This site asks an antibody to handle two kinds of surface at once: helices where charged side chains lie among aromatic and aliphatic ones, and an N-terminal loop with backbone groups available for hydrogen bonding. Burying polar groups costs them their water, so they need partners in return. The target is a winged helix-turn-helix domain-containing protein from Chlamydiota. All structures and outcomes here are computed, by modelling each complex and assessing its interface, and none is measured.

Target: MQLKANFLTRNQKDILKARHRHERDKRLCDRITSILLLDEGWTYPQVAHALLLDDDTIRRYYKTYLEDGKEALLHLNYTGKACRLNQSQLEQLKT

Starting Fv: VH: QITLKESGPTLVKPTQTLTLTCTFSGFSLSKIGVAVSWIRQPPGKALEWLASIGWDVPNRYNPSLKSRLTVTKDTSKNQVVLTMTNMDPVDTATYYCAREKVLTLDYWGQGTLVTVSS VL: DIQMTQSPSSLSTSVGDRVTITCRASQDIYKDLAWYQQKPGKAPKLLIYDASKLQSGVASRFSGSGSGTDFTFTISSLQPEDVATYFCQQYIALPWTFGQGTKLEIK

Modelled complex:
């Protein structure tokens, strides 16, 4: 079975790794790690098991990244440590 | 509006190489999550996915056919080219190109029938 | 490869009837399943994606449900223009694979 591996460019990988290196919120780090592991050919169950998340969560992260990229992924249902961003702030992040 | 159209030969002899071009408009292959896929349908049979080429990522190929398939793109011309070597009568099918967006095939070309015979 | 098995292979019903078609995957595909309609001599048309989401511009009488290995496609009230072959497709793993199709006719 050939998995959905190798969907990131080198530049996209570098950006994700850099963000992961400096990110302190575990939940955001898990989202970034999910994308990087899926790019290496890991399955939803494998990533979910490694990160102690459920398979459907990993599927949602992947689909969100494919649709609207890193910033959309990081703001998907995120209510953690930061205040909610207003619409103007969200538009700035999508650029 | 999104359109795709397949072009190329409709008759190919066994052992020859098939080259098909998909000309598309209304979308860009440089956008995340967007690709063009090639799919074929033998007369009266199920669809078979062949290959995909998309934003700046490695091409994807059906493993059962990988040694015979190559896809390339020319984004300045809005074209994708499928090359399939060593054609055989069992490869007779209608060949489609389709836009893949977030893994689903939401817009299809009209298809082109390719017949492989002596 | 993930096999997609559709049931029934053909179906003949009356205008206004509820139509149900099933699709079974040989492995867990979560909700990574699409339904297509193909009329004779035409390219397939995407109706449903992610098992249950209706594609833009598709009539609301079409619906889908399921997850895992068992999926259902429903036409709530059959119309004359719905005569076609319907098939499912998984997109969790390469190669993408399609069901053999269900030919729908009006009796």
């Amino acid at each position: 079975m050939q998995l959905k591996a190798n969907f990131l460019t080198r530049n996209q990988k570098d950006i994700l790794k850099a963000r992961h290196r400096h990110e302190r919120d575990k939940r955001l780090c898990d989202r970034i790690t999910s994308i990087l592991l899926l790019d290496e050919g890991w399955t939803y169950p494998q990533v979910a098991h490694a990160l102690l998340l459920d398979d459907d969560t990993i599927r949602r992260y992947y689909k969100t990244y494919l649709e609207d990229g890193k910033e959309a992924l990081l703001h998907l249902n995120y209510t953690g440590k930061a205040c909610r961003l207003n619409q103007s702030q969200l538009e700035q992040l999508k650029t | 509006q999104i359109t795709l159209k397949e072009s190329g030969p409709t008759l190919v002899k066994p052992t020859q190489t098939l080259t098909l071009t998909c000309t598309f408009s209304g979308f860009s292959l440089s956008k995340i999550g967007v690709a063009v896929s090639w799919i074929r349908q033998p007369p009266g049979k199920a669809l078979e996915w062949l290959a995909s080429i998309g934003w700046d990522v490695p091409n994807r190929y059906n493993p059962s056919l990988k040694s015979r398939l190559t896809v390339t793109k020319d984004t300045s011309k809005n074209q994708v080219v499928l090359t399939m070597t060593n054609m055989d009568p069992v490869d007779t099918a209608t060949y489609y190109c389709a836009r893949e967006k977030v893994l689903t095939l939401d817009y299809w070309g009209q298809g082109t029938l390719v017949t492989v015979s002596s | 490869d993930i096999q997609m098995t559709q049931s029934p292979s053909s179906l003949s019903t009356s205008v206004g009837d509820r139509v149900t078609i099933t699709c079974r995957a040989s492995q867990d595909i979560y909700k990574d399943l699409a339904w297509y309609q193909q009329k004779p001599g035409k390219a397939p048309k995407l109706l449903i994606y992610d098992a249950s989401k209706l594609q833009s511009g598709v009539a609301s009488r079409f619906s889908g449900s399921g997850s895992g290995t068992d999926f259902t496609f429903t036409i709530s009230s059959l119309q004359p223009e719905d005569v076609a072959t319907y098939f499912c497709q998984q997109y969790i793993a390469l190669p993408w694979t399609f069901g053999q199709g269900t030919k729908l006719e009006i009796k």

Numbering is sequential along each chain. Antibody residues are labelled VH or VL, and unlabelled residues are the target's. Each design is built on and compared with the incumbent, the best so far.

## Design 1: VH 56

Leucine goes in place of VH Asp56, a CDR-H2 residue resting against Thr9. The predicted effect is negative, and the starting Fv remains the incumbent. No reliable binding mode emerges, so there are no new contacts to explain the loss.

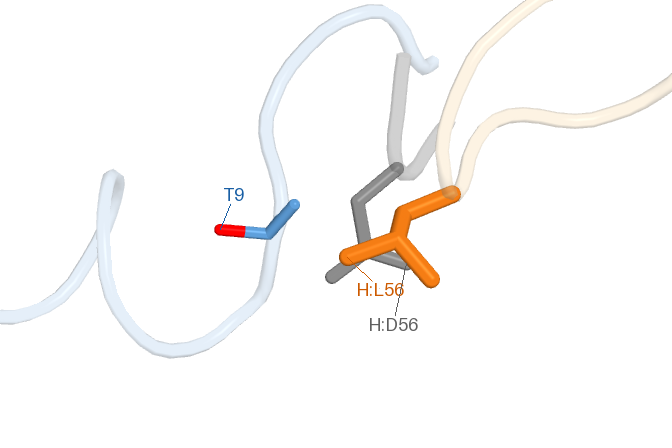
Leucine (orange) in place of VH Asp56 (gray), with target Thr9 (blue). In every panel, a dashed line is a polar contact in that particular model; only those that persist from model to model count as bonds in the text.

## Design 2: VH 56 and 102

Alanine replaces VH Asp56 beside Thr9, and isoleucine replaces VH Val102, which in CDR-H3 touches Lys63, Leu66 and Glu67. Predicted affinity falls, and neither mutation is kept. The complex is too uncertain to interpret, and either change could be responsible.

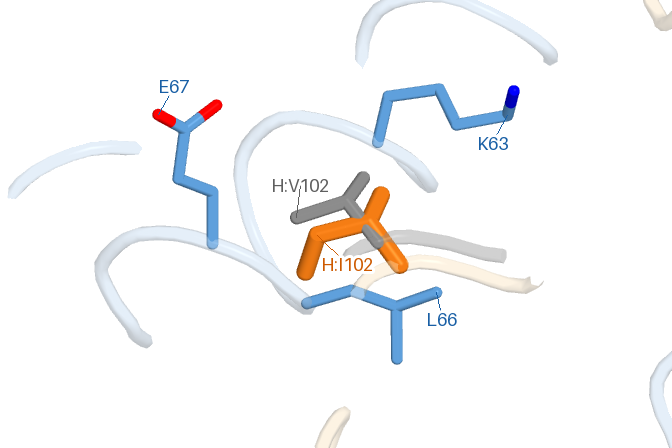
Isoleucine in place of VH Val102, with Lys63, Leu66 and Glu67.

## Design 3: VH 60

Tyrosine goes in place of VH Arg60, a CDR-H2 residue with no consistent target contact. This is predicted to boost binding, and the design becomes the incumbent. The ring lies against Lys4 and Ala5, and the tyrosine hydrogen-bonds to the backbone of Ala5 and Asn6. It probably helps by gripping the loop while removing a positive charge near Lys4.

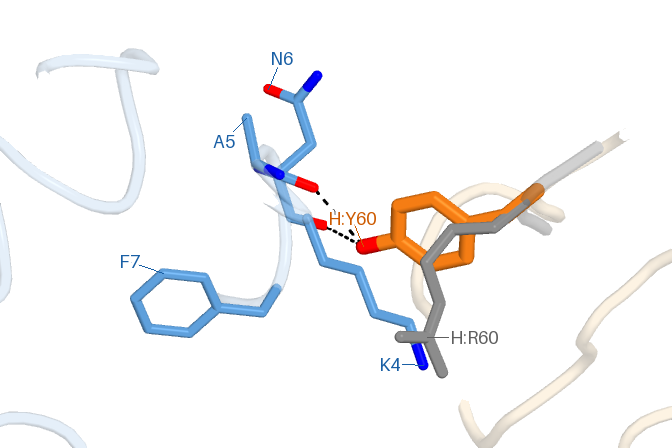
Tyrosine in place of VH Arg60, with Lys4, Ala5, Asn6 and Phe7.

## Design 4: VH 58 and VL 31

Tyrosines replace both VH Pro58, which sits against Asn6, and VL Lys31, which has a backbone hydrogen bond with Arg59. The pair is predicted to be harmful and is dropped. VL Tyr31 reaches the target's Asp56 and Arg59, but VH Tyr58 only grazes Ala5, and VH Tyr60 loses its bond to Asn6. Disturbing CDR-H2 may outweigh the added packing, though the two effects cannot be separated.

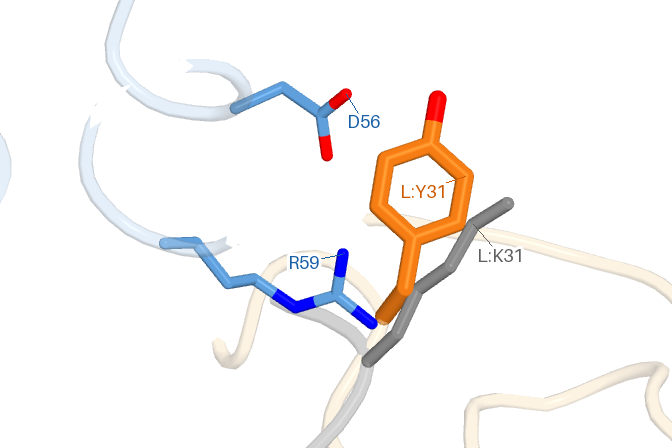
Tyrosine in place of VL Lys31, with target Asp56 and Arg59.

## Design 5: VL 30

Lysine goes in place of VL Tyr30, which in CDR-L1 lies against Tyr44, Pro45 and Asp55 and hydrogen-bonds to the last. This design is predicted to bind more weakly, so the tyrosine stays. The lysine forms a salt bridge with Asp55 and touches Arg59 but gives up Tyr44 and Pro45. An ion pair apparently cannot repay the lost aromatic packing.

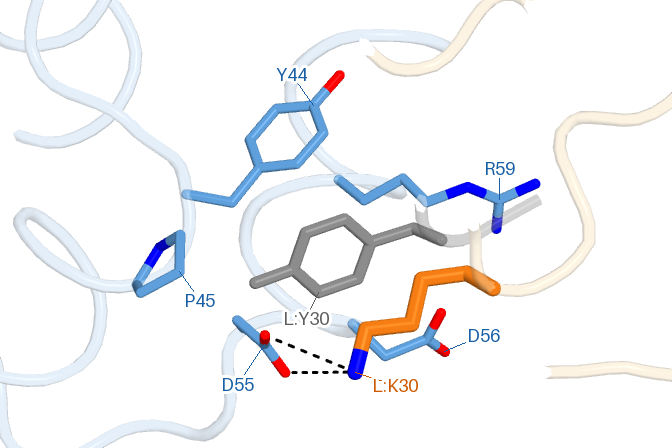
Lysine in place of VL Tyr30, with Tyr44, Pro45, Asp55 and Arg59.

## Design 6: VH 102 and VL 32

Glutamine replaces VH Val102 against Lys63, Leu66 and Glu67. Tryptophan replaces VL Asp32, which forms salt bridges with Arg59 and Lys63 and a hydrogen bond with Tyr44. Predicted affinity falls sharply, and the incumbent stands. The model finds no convincing placement. Exchanging a paired carboxylate for a bulky ring is a plausible cause, although glutamine may contribute.

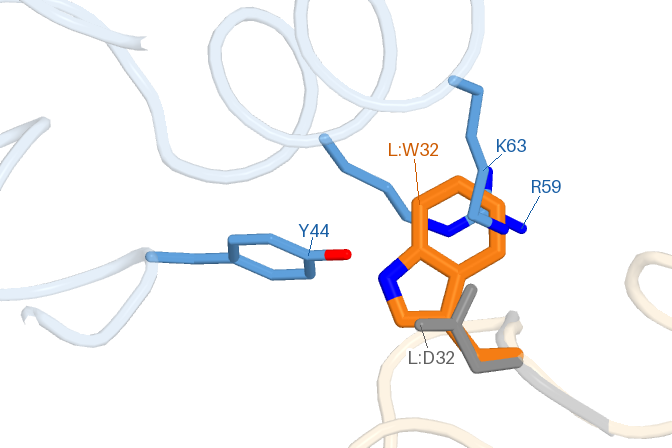
Tryptophan in place of VL Asp32, overlaid on the earlier pose, with Tyr44, Arg59 and Lys63.

## Design 7: VH 56 and 103

Glutamine goes in place of VH Asp56, next to Thr9, and valine in place of VH Leu103, which contacts Tyr62 and Leu66. The predicted effect is strongly negative, and both are discarded. Valine may be too short to preserve leucine's packing while offering nothing polar instead, but without a dependable structure or separate tests that is conjecture.

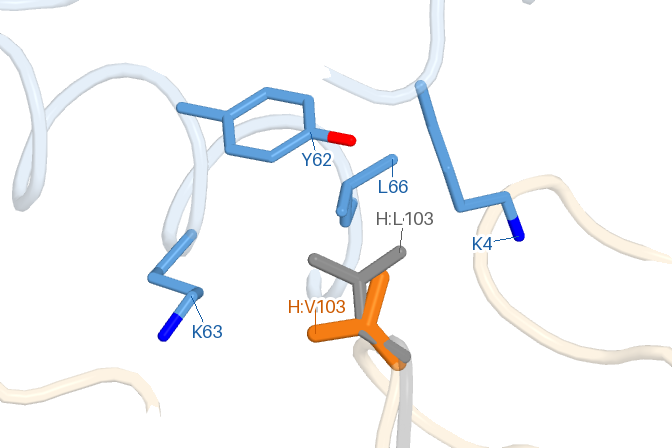
Valine in place of VH Leu103, with Lys4, Tyr62, Lys63 and Leu66.

## Design 8: VH 101

Histidine replaces VH Lys101, a CDR-H3 residue hydrogen-bonded to the backbone of Glu67. Predicted affinity rises, and the histidine is carried forward. It only brushes Leu66 and Glu67, while VH Val57 takes over the Thr9 contact from VH Asp56. These contacts do not readily explain the gain.

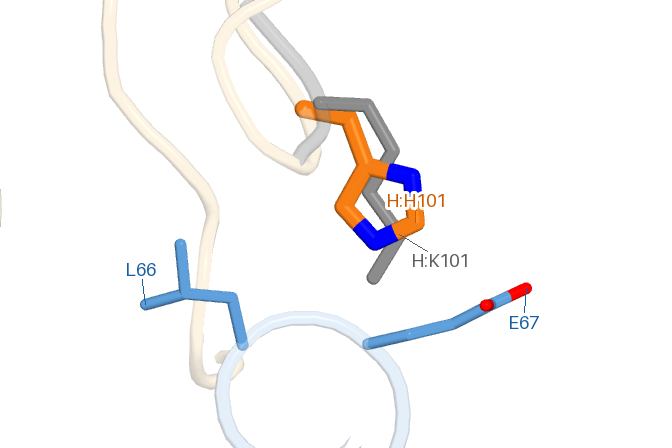
Histidine in place of VH Lys101, with Leu66 and Glu67.

## Design 9: VH 103 and VL 30

Phenylalanine replaces VH Leu103 against Tyr62 and Leu66, and aspartate replaces VL Tyr30 against Tyr44 and Asp55. Together they are predicted to diminish binding greatly, and neither is retained. The geometry is unresolved. Phenylalanine could crowd the helix, while aspartate would remove a ring and bring like charge toward Asp55.

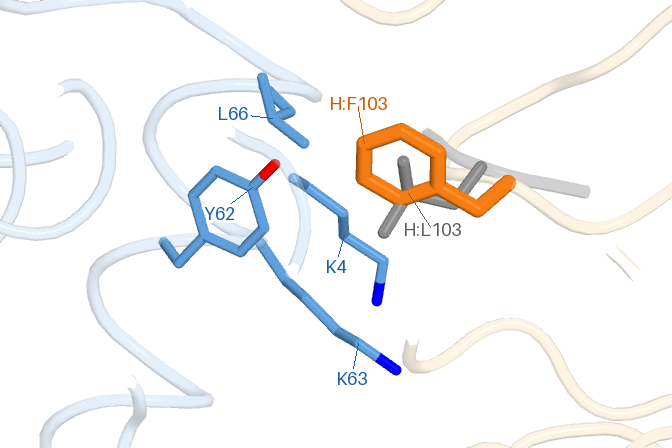
Phenylalanine in place of VH Leu103, with Lys4, Tyr62, Lys63 and Leu66.

## Design 10: VH 103 and VL 91

Aspartates go in place of VH Leu103, still against Tyr62 and Leu66, and VL Tyr91, a CDR-L3 residue that skims Lys63. The result is predicted to bind more tightly and becomes the incumbent. VH Asp103 forms a salt bridge with Lys4 and both touches and hydrogen-bonds to Tyr62, whereas VL Asp91 makes only marginal contact with Lys63. Acids seem to suit this lysine-rich patch, even though VL Asp50 loses its bridge to Lys63, but neither mutation can be credited alone.

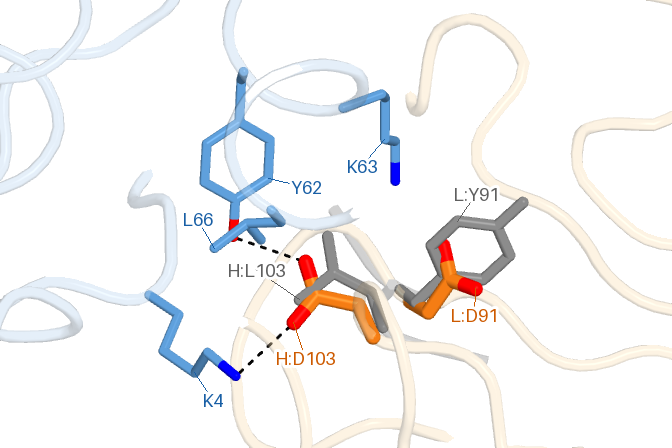
Aspartates in place of VH Leu103 and VL Tyr91, with Lys4, Tyr62, Lys63 and Leu66.

## Design 11: VH 102

Alanine replaces VH Val102, which touches Lys63, Leu66 and Glu67. Predicted affinity is essentially unchanged, and the incumbent keeps its valine. Alanine still reaches Leu66 and Glu67. Elsewhere, VL Asp91 pairs with Lys63 while VL Asp50 comes close to the like-charged Glu67, so gains and losses may cancel.

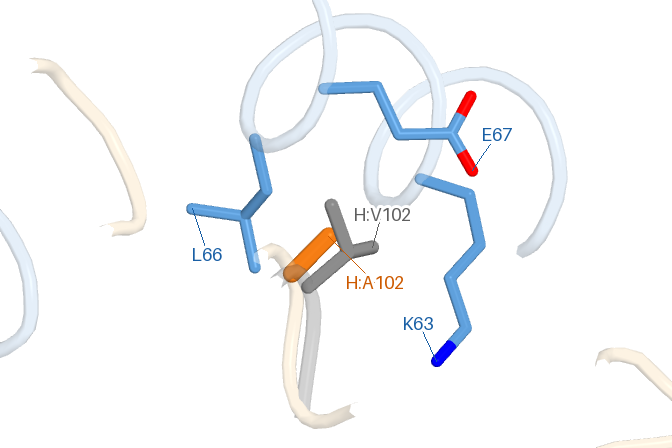
Alanine in place of VH Val102, with Lys63, Leu66 and Glu67.

## Design 12: VL 32

Glutamine goes in place of VL Asp32, the CDR-L1 partner of Tyr44, Arg59 and Lys63. This single mutation is predicted to be very harmful and is rejected. No well-defined complex remains. Glutamine can hydrogen-bond but is longer and neutral, which suggests that the two basic residues need a compact negative charge.

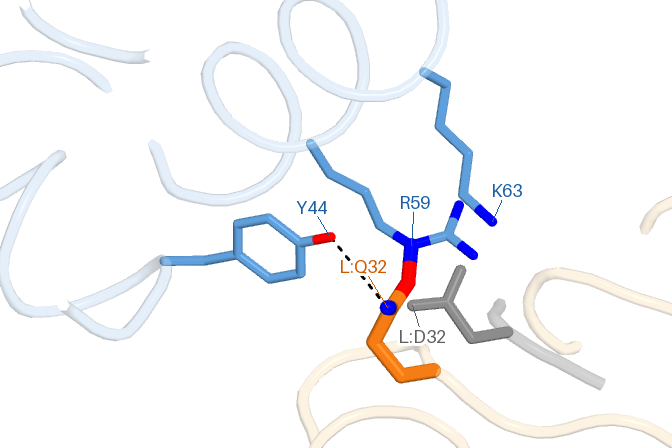
Glutamine in place of VL Asp32, with Tyr44, Arg59 and Lys63.

## Design 13: VH 35 and VL 96

Arginine replaces VH Ala35 in CDR-H1, which has no persistent target contact, and tyrosine replaces VL Trp96 in CDR-L3, which hardly reaches Lys4. The predicted effect is positive, and both join the incumbent. VH Arg35 only grazes Asn6 and Phe7, but VL Tyr96 and VH Asp103 now pack against Lys4. VL Asp91 gains a backbone hydrogen bond with Lys4 and a salt bridge with Lys63. A closer fit around Lys4 may be the reason, though each mutation's share is unknown.

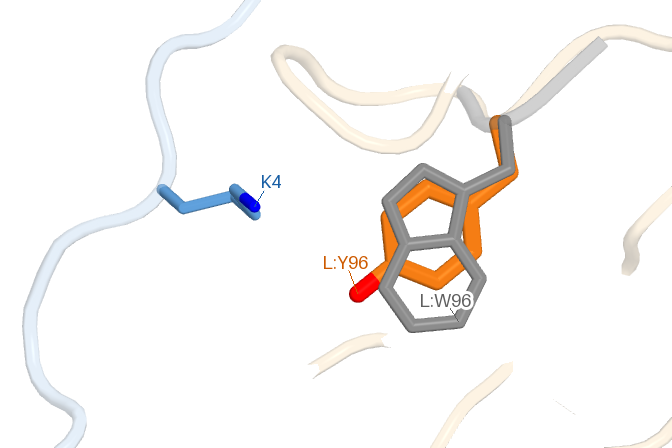
Tyrosine in place of VL Trp96, with Lys4.

## Design 14: VH 56 and VL 32

Lysine replaces VH Asp56, now in faint contact with Thr9, and tyrosine replaces VL Asp32, which engages Tyr44, Arg59 and Lys63. Predicted affinity falls steeply, leaving the incumbent unchanged. The antibody cannot be placed reliably. As with the other replacements of VL Asp32, losing its salt bridges is a likely contributor.

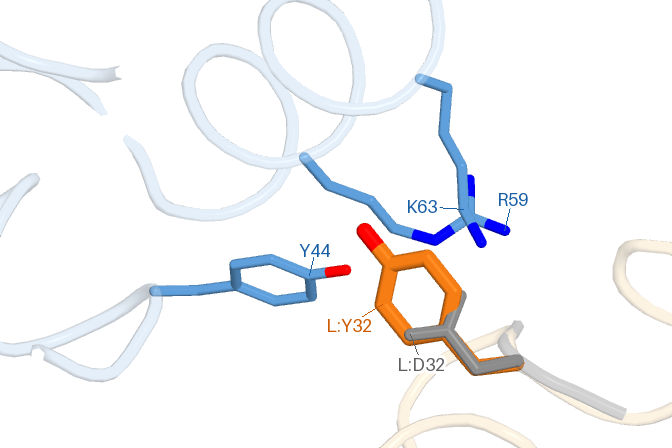
Tyrosine in place of VL Asp32, overlaid on the earlier pose, with Tyr44, Arg59 and Lys63.

## Design 15: VL 30 and 91

Lysine goes in place of VL Tyr30, against Tyr44 and Asp55, and glutamine in place of VL Asp91, the partner of Lys4 and Lys63. The design is predicted to bind far more weakly and is set aside. The antibody docks differently, with VL Lys30 hydrogen-bonded to the Asn6 backbone and VL Gln91 just reaching Thr9 and Lys70. Removing a ring and an acid together probably undermines the original arrangement.

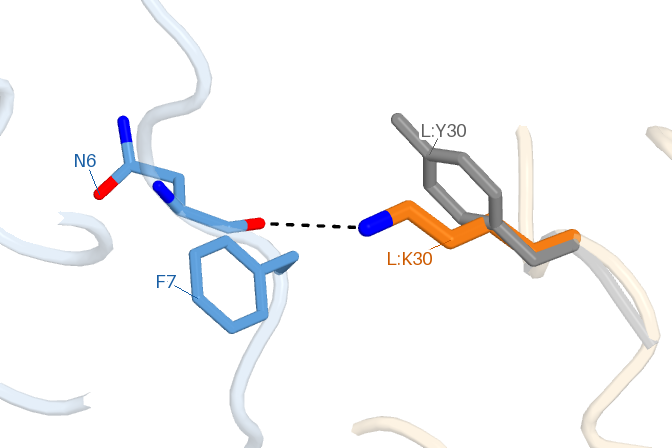
Lysine in place of VL Tyr30, with the old binder overlaid on the new pose beside Asn6 and Phe7.

## What the target wants

Design 13 is the best overall and is predicted to bind far more tightly than the starting Fv. It carries VH Arg35, VH Tyr60, VH His101, VH Asp103, VL Asp91 and VL Tyr96.

Final Fv: VH: QITLKESGPTLVKPTQTLTLTCTFSGFSLSKIGVRVSWIRQPPGKALEWLASIGWDVPNYYNPSLKSRLTVTKDTSKNQVVLTMTNMDPVDTATYYCAREHVDTLDYWGQGTLVTVSS VL: DIQMTQSPSSLSTSVGDRVTITCRASQDIYKDLAWYQQKPGKAPKLLIYDASKLQSGVASRFSGSGSGTDFTFTISSLQPEDVATYFCQQDIALPYTFGQGTKLEIK

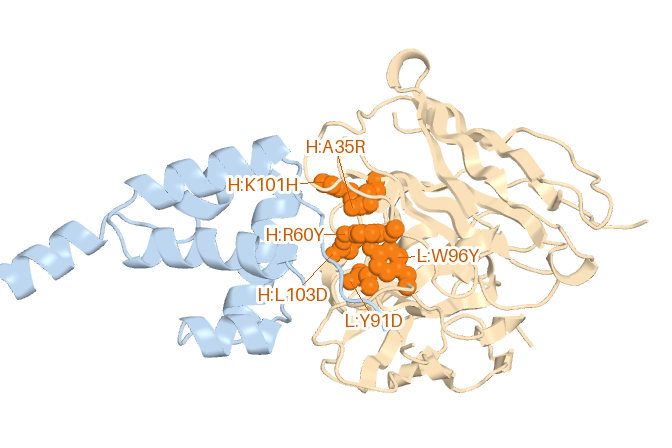
The final complex, with the target pale blue, the antibody pale orange and the mutated side chains as orange spheres.

The predictions favor short acidic side chains facing the target's basic residues. The clearest case is VL Asp32, paired with Arg59 and Lys63. VL Asp50 shares those partners but is untested, while VL Asp91 at Lys63 and VH Asp103 at Lys4 are supported as a pair.

Around these charges, the models prefer tyrosines that both pack and hydrogen-bond: VL Tyr30 at Tyr44 and Asp55, and VH Tyr60 along the N-terminal loop. VL Tyr96 adds packing against Lys4, and a small nonpolar residue, valine or alanine, suffices at VH 102 against Leu66 and Glu67. Histidine is preferred to lysine at VH 101, for unclear reasons.

The predictions argue against a larger, neutral residue at VL 32, against trading the VL 30 ring for a charge, and against leucine at VH 56, where other replacements appear only in losing pairs.